# Fitting a nanobody to PqqD

The target is coenzyme PQQ synthesis protein D (PqqD) from Bacteroidota: MKIREEFKVREMAGEHVIVMPGRGGAADMTRIVSLNPSSMYLWEKLRGREFTAADAALLLTERYEVDADTARKDAGRWIASLAECGIVEE

The starting nanobody is: EVQLVESGGRLVRTGGSLRLSCAASGRTSGVFKTGWFRQAPGKEREVVAAIYLRSGKTWHADFVKGRFTISRDNAKNTVYLQMNSLKPEDTAVYYCAAFERVGPNILELYWGQGTQVTVSS

Predicted starting complex, target first:
Amino acid sequence: MKIREEFKVREMAGEHVIVMPGRGGAADMTRIVSLNPSSMYLWEKLRGREFTAADAALLLTERYEVDADTARKDAGRWIASLAECGIVEE
Amino acid sequence: EVQLVESGGRLVRTGGSLRLSCAASGRTSGVFKTGWFRQAPGKEREVVAAIYLRSGKTWHADFVKGRFTISRDNAKNTVYLQMNSLKPEDTAVYYCAAFERVGPNILELYWGQGTQVTVSS
Repeated sequence: MKIREEFKVREMAGEHVIVMPGRGGAADMTRIVSLNPSSMYLWEKLRGREFTAADAALLLTERYEVDADTARKDAGRWIASLAECGIVEE
Repeated sequence: EVQLVESGGRLVRTGGSLRLSCAASGRTSGVFKTGWFRQAPGKEREVVAAIYLRSGKTWHADFVKGRFTISRDNAKNTVYLQMNSLKPEDTAVYYCAAFERVGPNILELYWGQGTQVTVSS
């Protein structure tokens, strides 16, 4: 899977955000994707490459005091959340 | 859900001052931050300032720093934007937005209908 190239993170009102396209291609300003620090870490490590859920889980265990099972669950949630928004593709 | 009504926009001269109000009503308990945005004709909506409602911590865009100040009155569920040293380029419709966290990576923004600010030469 990979992060789609057209999506970029920008700073807005103290949030790291991705603004989604709305109907007709205009930006949707009613609902935005916000990246907390761990999401930003995964984004920066994984953008521009092919990766698996295991790759994301391993990255979490390299940075945070988290066991492997918790890291797998957190990575899965992160991937599912971004895939549902069309940001990550298989 | 949360309802927002902006007020206070009007015509002012260059160098003038104006205070905008954003009154919130309805279900406000999940709202953690309120921001002011503006949109000039033919341009994208841009963030001007924001305030965290519990802490009072503020954020201001560089282009308004030192001229605009966001503040709050939690007892009135109202957020203000004090605009000083106004310039013609500040002419826009000003919107307030309430921020609610609705998922681990998802924010929902609730918008007012906007108030027009016009700064004449």

The site centers on a target strand. The nanobody's CDR3 loop runs alongside it, with N105, L107 and L109 making backbone hydrogen bonds to target S34, I32 and T30. Target helices nearby carry S39, R77, W78 and S81. In a second patch, binder F37, V47 and W59 cover target M12 through G14, while binder K33 forms a salt bridge with target E15.

Residues are numbered sequentially along each chain, not by an antibody scheme. Every structure and effect here comes from a computational prediction, with no experimental confirmation. Each variant is built on the best design so far, the incumbent, and judged against it.

## The strand edge and the A13 loop

Problem: Does F99→W/N105→L/L107→V weaken binding?

Solution: No, it is predicted to strengthen it, and this variant becomes the incumbent. L105 gives up asparagine's side-chain hydrogen bonds but keeps the backbone pairing and settles against target V33, S81 and L82. V107 still holds target I32, while W99 only grazes the target. Burying leucine in a largely nonpolar patch plausibly helps, though the three mutations cannot be separated.

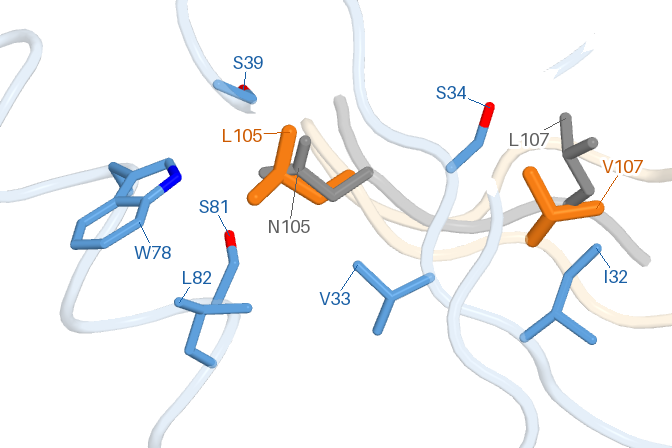
N105→L and L107→V near target I32, V33, S81 and L82, with old side chains gray, new ones orange and target residues blue. The close-ups each come from a single predicted structure, whose polar contacts are dashed; the text follows the consensus of the predictions, so the two can differ.

Problem: Is W59→R likely to hurt the interaction?

Solution: Yes, it likely hurts badly. In CDR2, W59 lies against target A13 and G14; with arginine, the model finds no reliable arrangement of the complex. Such small residues probably offer a flat surface better suited to a broad ring than to a flexible, charged chain.

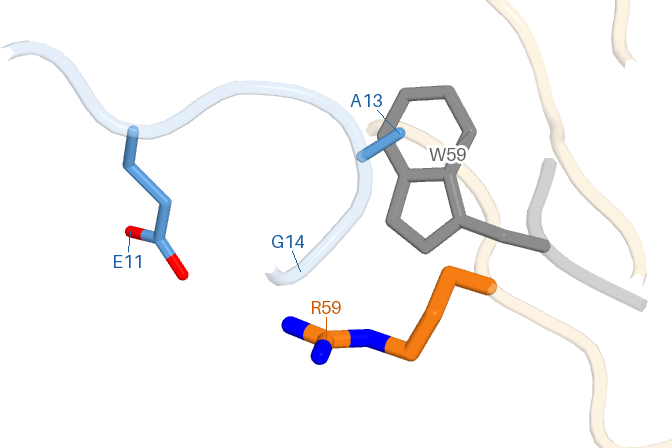
W59→R beside target E11, A13 and G14.

Problem: Would L105→Q/I106→Y/L109→F be worth keeping?

Solution: No, predicted binding declines sharply. The original residues touch target V33, R31 and I32, respectively, among others. The variant cannot be placed with confidence, so we cannot tell whether added polarity or added bulk is responsible.

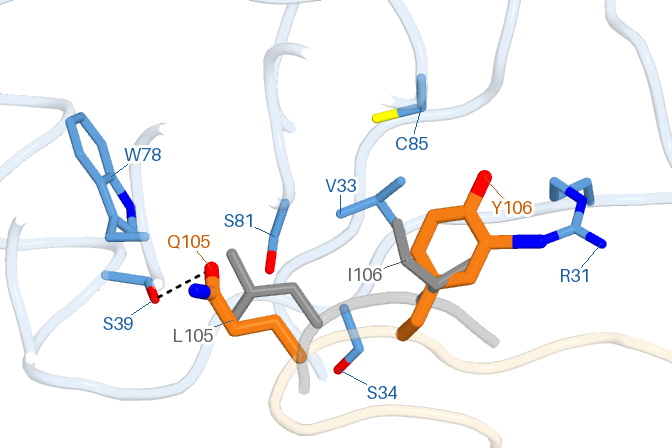
L105→Q and I106→Y near target R31, V33 and S81.

Problem: Does F32→Y/L105→N/I106→D weaken binding?

Solution: Yes, in the prediction it does. Y32 in CDR1 gains a hydrogen bond to target E15, and N105 gains one to target S39. But the leucine's packing disappears, D106 leaves target R31, and binder E108 loses its salt bridge to that arginine. The new bonds apparently fail to repay those losses.

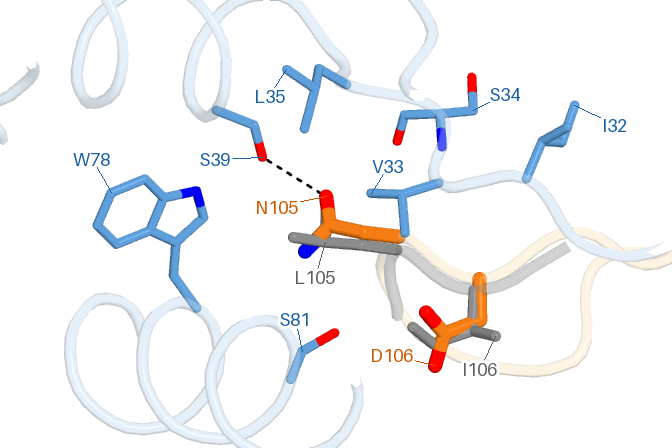
L105→N and I106→D near target I32, V33 and S39.

Problem: Can you tell whether L105→N/V107→S/E108→D is likely to hurt the interaction?

Solution: Yes, it likely does. S107 retains its contacts with target I32, and D108 keeps the salt bridge to target R31. N105 preserves only the backbone pairing, and binder L109 slips off target M29. Lost nonpolar contact is a reasonable suspect, although this variant alone cannot assign blame.

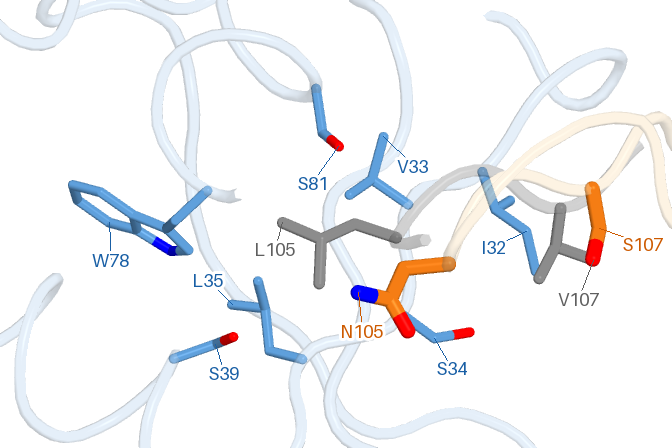
L105→N and V107→S along target I32, V33 and S34.

## CDR3 around target I32 and S34

Problem: If R101→Y were adopted, would it be worth keeping?

Solution: No, modelled binding falls steeply. R101 only brushes target S34, and tyrosine finds no lasting partner, while binder L105 loses contact with target V33 and L82. The direct contacts hardly explain so large an effect; perhaps arginine supports the shape of CDR3.

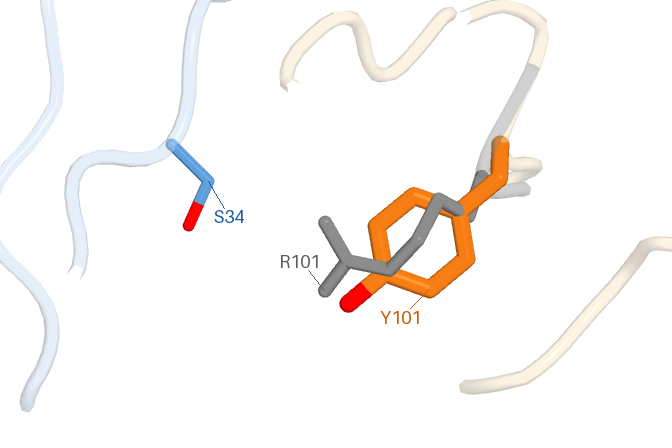
R101→Y near target S34.

Problem: Does R101→N/I106→Y/V107→Y weaken binding?

Solution: Yes, the predicted loss is large. Two bulky rings replace the branched side chains lying on target R31 and I32, and the binder's R101 goes too. No trustworthy complex emerges, leaving the cause unresolved.

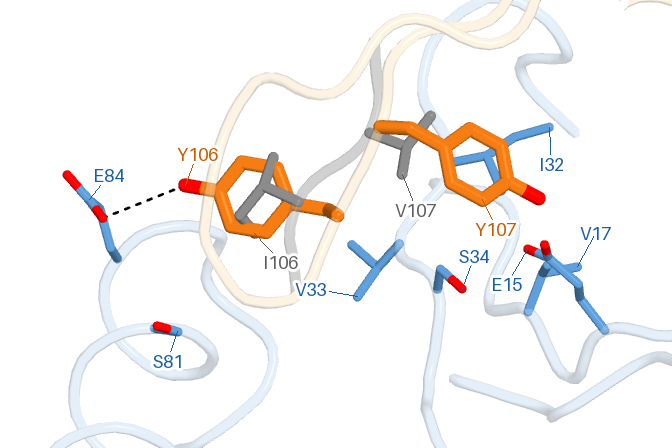
I106→Y and V107→Y near target E15, I32, V33 and E84.

Problem: Is V107→Y alone likely to hurt the interaction?

Solution: Yes, it is expected to hurt severely. Valine rests on target I32 while pairing with its backbone, and tyrosine here is enough to leave the docking uncertain. The ring may be too large to fit while the backbones stay paired.

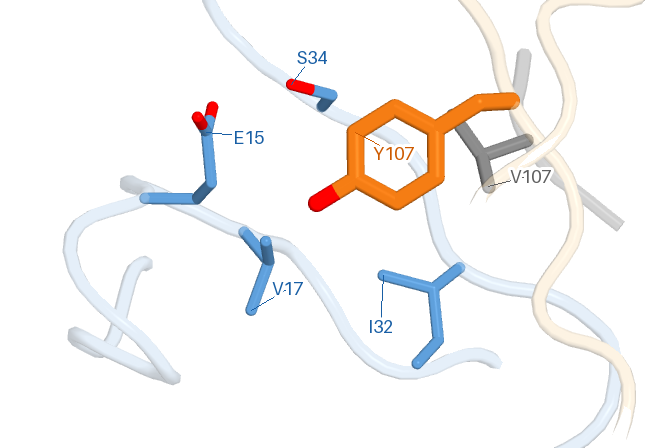
V107→Y among target E15, V17, I32 and S34.

Problem: Would L109→I be worth keeping for binding?

Solution: Not especially; predicted binding barely changes, so leucine stays. Isoleucine preserves the backbone bond to target T30 and the packing on I32, but loosens contact around target M29. Elsewhere, binder I106 gains target E84 as L105 loses target L82. A similar hydrophobic side chain seems tolerable here.

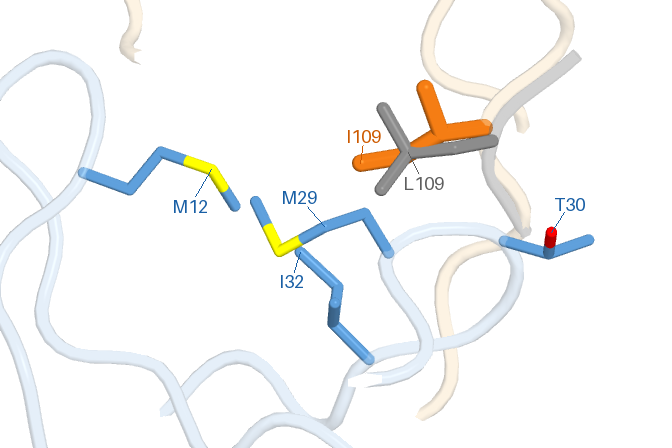
L109→I beside target M12, M29, T30 and I32.

## The strand and its flanking surfaces

Problem: Does E108→D weaken binding?

Solution: No, it strengthens computed binding, and D108 joins the incumbent. Either acid forms a salt bridge with target R31, but aspartate is one carbon shorter. Binder P104 now meets target R77, I106 meets E84, and V47 meets A13, although L105 leaves target L82. The shorter link may seat the loop better. Notice that this mutation appeared earlier in a losing combination, which concealed its value.

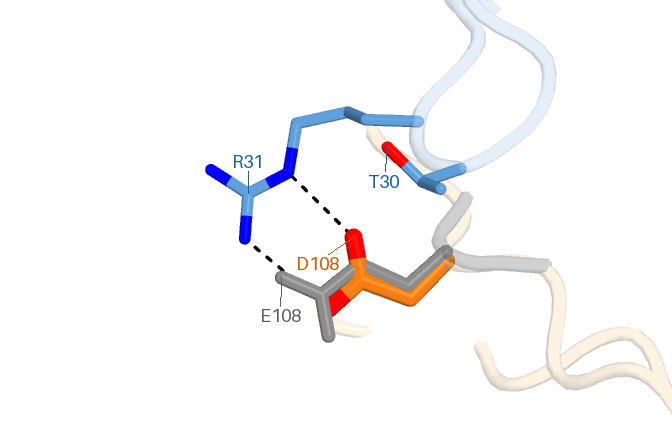
E108→D beside target T30 and R31.

Problem: Would you expect L105→N alone to hurt the interaction?

Solution: Yes, it likely hurts. Leucine lies against target V33, W78 and S81. Asparagine adds a hydrogen bond to the backbone of target S34 but, of those three partners, keeps only S81. The neighboring contacts with target R77 and E84 also vanish. With the mutation isolated, we can infer that nonpolar packing matters more here than an extra hydrogen bond.

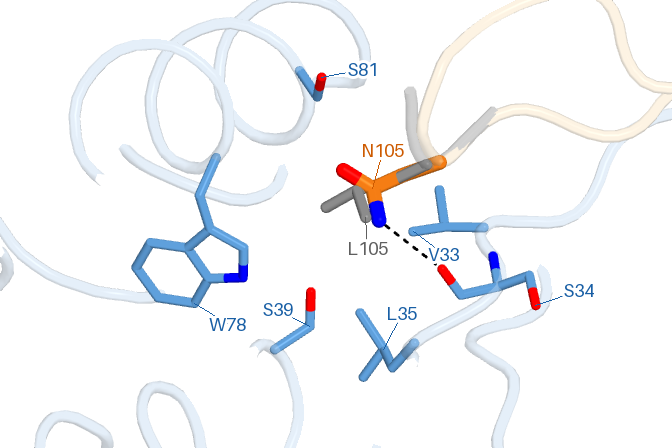
L105→N among target V33, S34, W78 and S81.

Problem: If we adopt W59→I, is it worth keeping?

Solution: No, predicted binding drops greatly. Isoleucine reaches target A13 but misses G14, and CDR3 loses its contacts with target R77 and E84. Since arginine also fares badly, the position seems to need tryptophan's broad face, which hydrophobicity alone cannot replace.

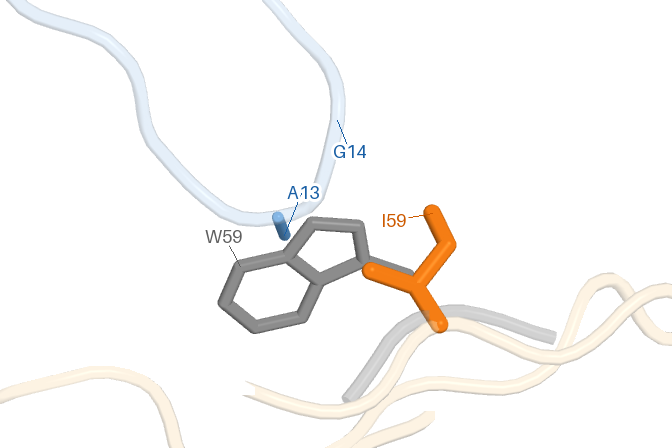
W59→I against target A13 and G14.

## CDR3 from the helices to the M29 loop

Problem: Does P104→Y weaken binding?

Solution: No, binding is predicted to strengthen, and Y104 enters the incumbent. Proline touches only target R77. Tyrosine keeps that contact, extends onto target W78 and hydrogen-bonds to N36, while binder L105 gains target S39. A ring with a polar tip appears well suited to this mixed surface.

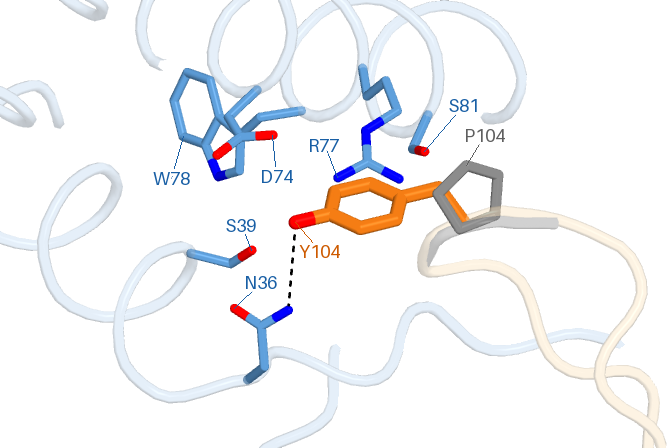
P104→Y near target N36, R77 and W78.

Problem: Is Y104→W/I106→T/V107→T likely to hurt the interaction?

Solution: Yes, it probably hurts a great deal. W104 finds new partners in target S38, L60, Y64 and D74. However, T106 gives up isoleucine's packing on target R31, S81, E84 and C85, and T107 loses the backbone pairing with I32. Binder W59 also leaves target G14. The nanobody seems to shift, gaining contacts at one position at the expense of its wider fit.

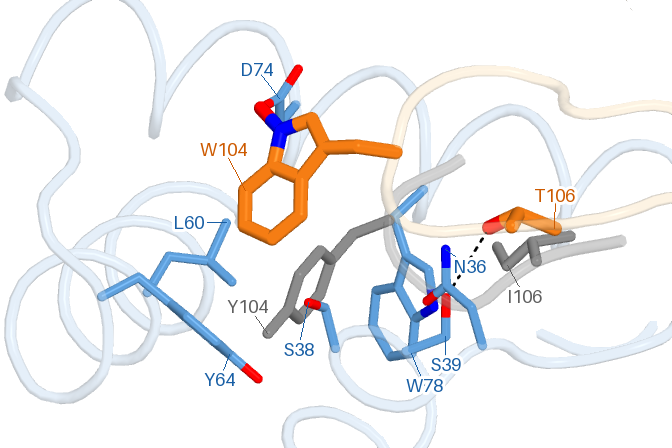
Y104→W and I106→T near target N36, S38, Y64 and D74, with the old binder laid onto the new pose.

Problem: Would W59→N/L105→Y/D108→Q be worth keeping?

Solution: No, computed binding declines heavily. N59 misses target G14, Y105 loses target V33, and Q108 replaces the salt bridge to target R31 with hydrogen bonds to R31 and the T30 backbone. Earlier variants make the loss of W59 a suspect, but all three mutations may contribute.

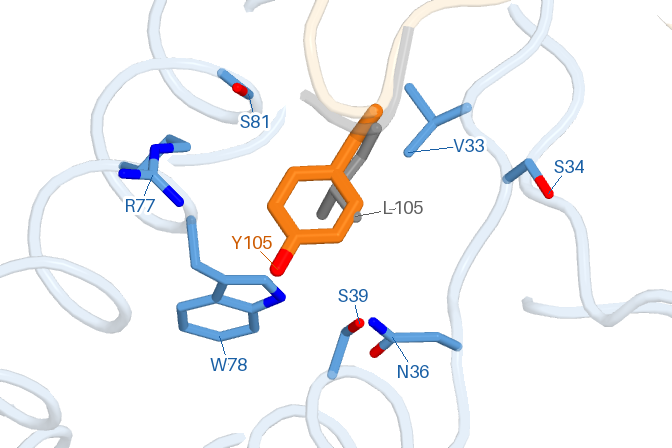
L105→Y among target V33, S39, W78 and S81.

Problem: Does L109→N weaken binding?

Solution: Yes, by a wide predicted margin. Asparagine keeps the pairing with target T30 and adds a hydrogen bond to the M29 backbone, but no longer packs against M29 or I32. Because the tolerated isoleucine retains I32, covering that hydrophobic target residue looks like this side chain's main job.

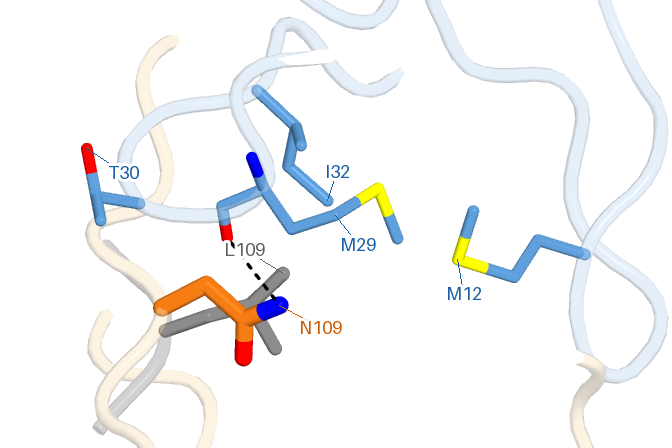
L109→N beside target M29, T30 and I32.

## The whole interface

The best design carries F99→W/P104→Y/N105→L/L107→V/E108→D: EVQLVESGGRLVRTGGSLRLSCAASGRTSGVFKTGWFRQAPGKEREVVAAIYLRSGKTWHADFVKGRFTISRDNAKNTVYLQMNSLKPEDTAVYYCAAWERVGYLIVDLYWGQGTQVTVSS

Its complex is modelled with confidence, and its predicted binding is far better than that of the starting nanobody.

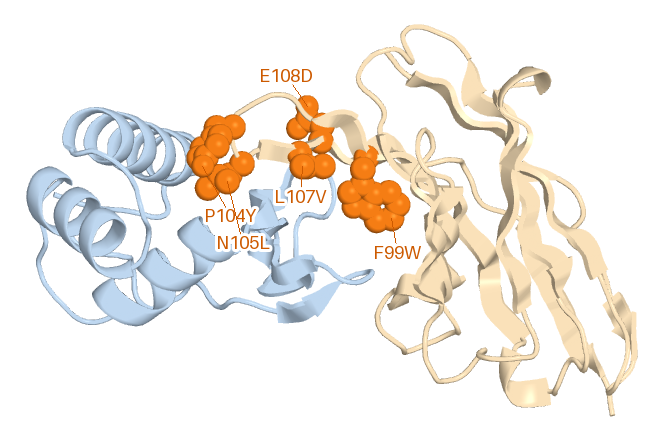
The final complex, with the target pale blue, the binder pale orange and side chains that differ from the start as orange spheres.

What does PqqD want from a binder? The predictions favor a CDR3 whose backbone pairs with target S34, I32 and T30 through positions 105, 107 and 109. They favor aliphatic side chains along that stretch: leucine at 105, and leucine or isoleucine at 109. I106 and V107 fit this pattern, though neither is shown to be the best choice. On either side, tyrosine at 104 spans target N36, R77 and W78, and aspartate at 108 pairs with target R31.

The predictions also favor keeping tryptophan at 59 over target A13 and G14, and arginine at 101 despite its slight contact. They argue against tyrosine at 107, and against trading nonpolar packing at 105 or 109 for an extra hydrogen bond.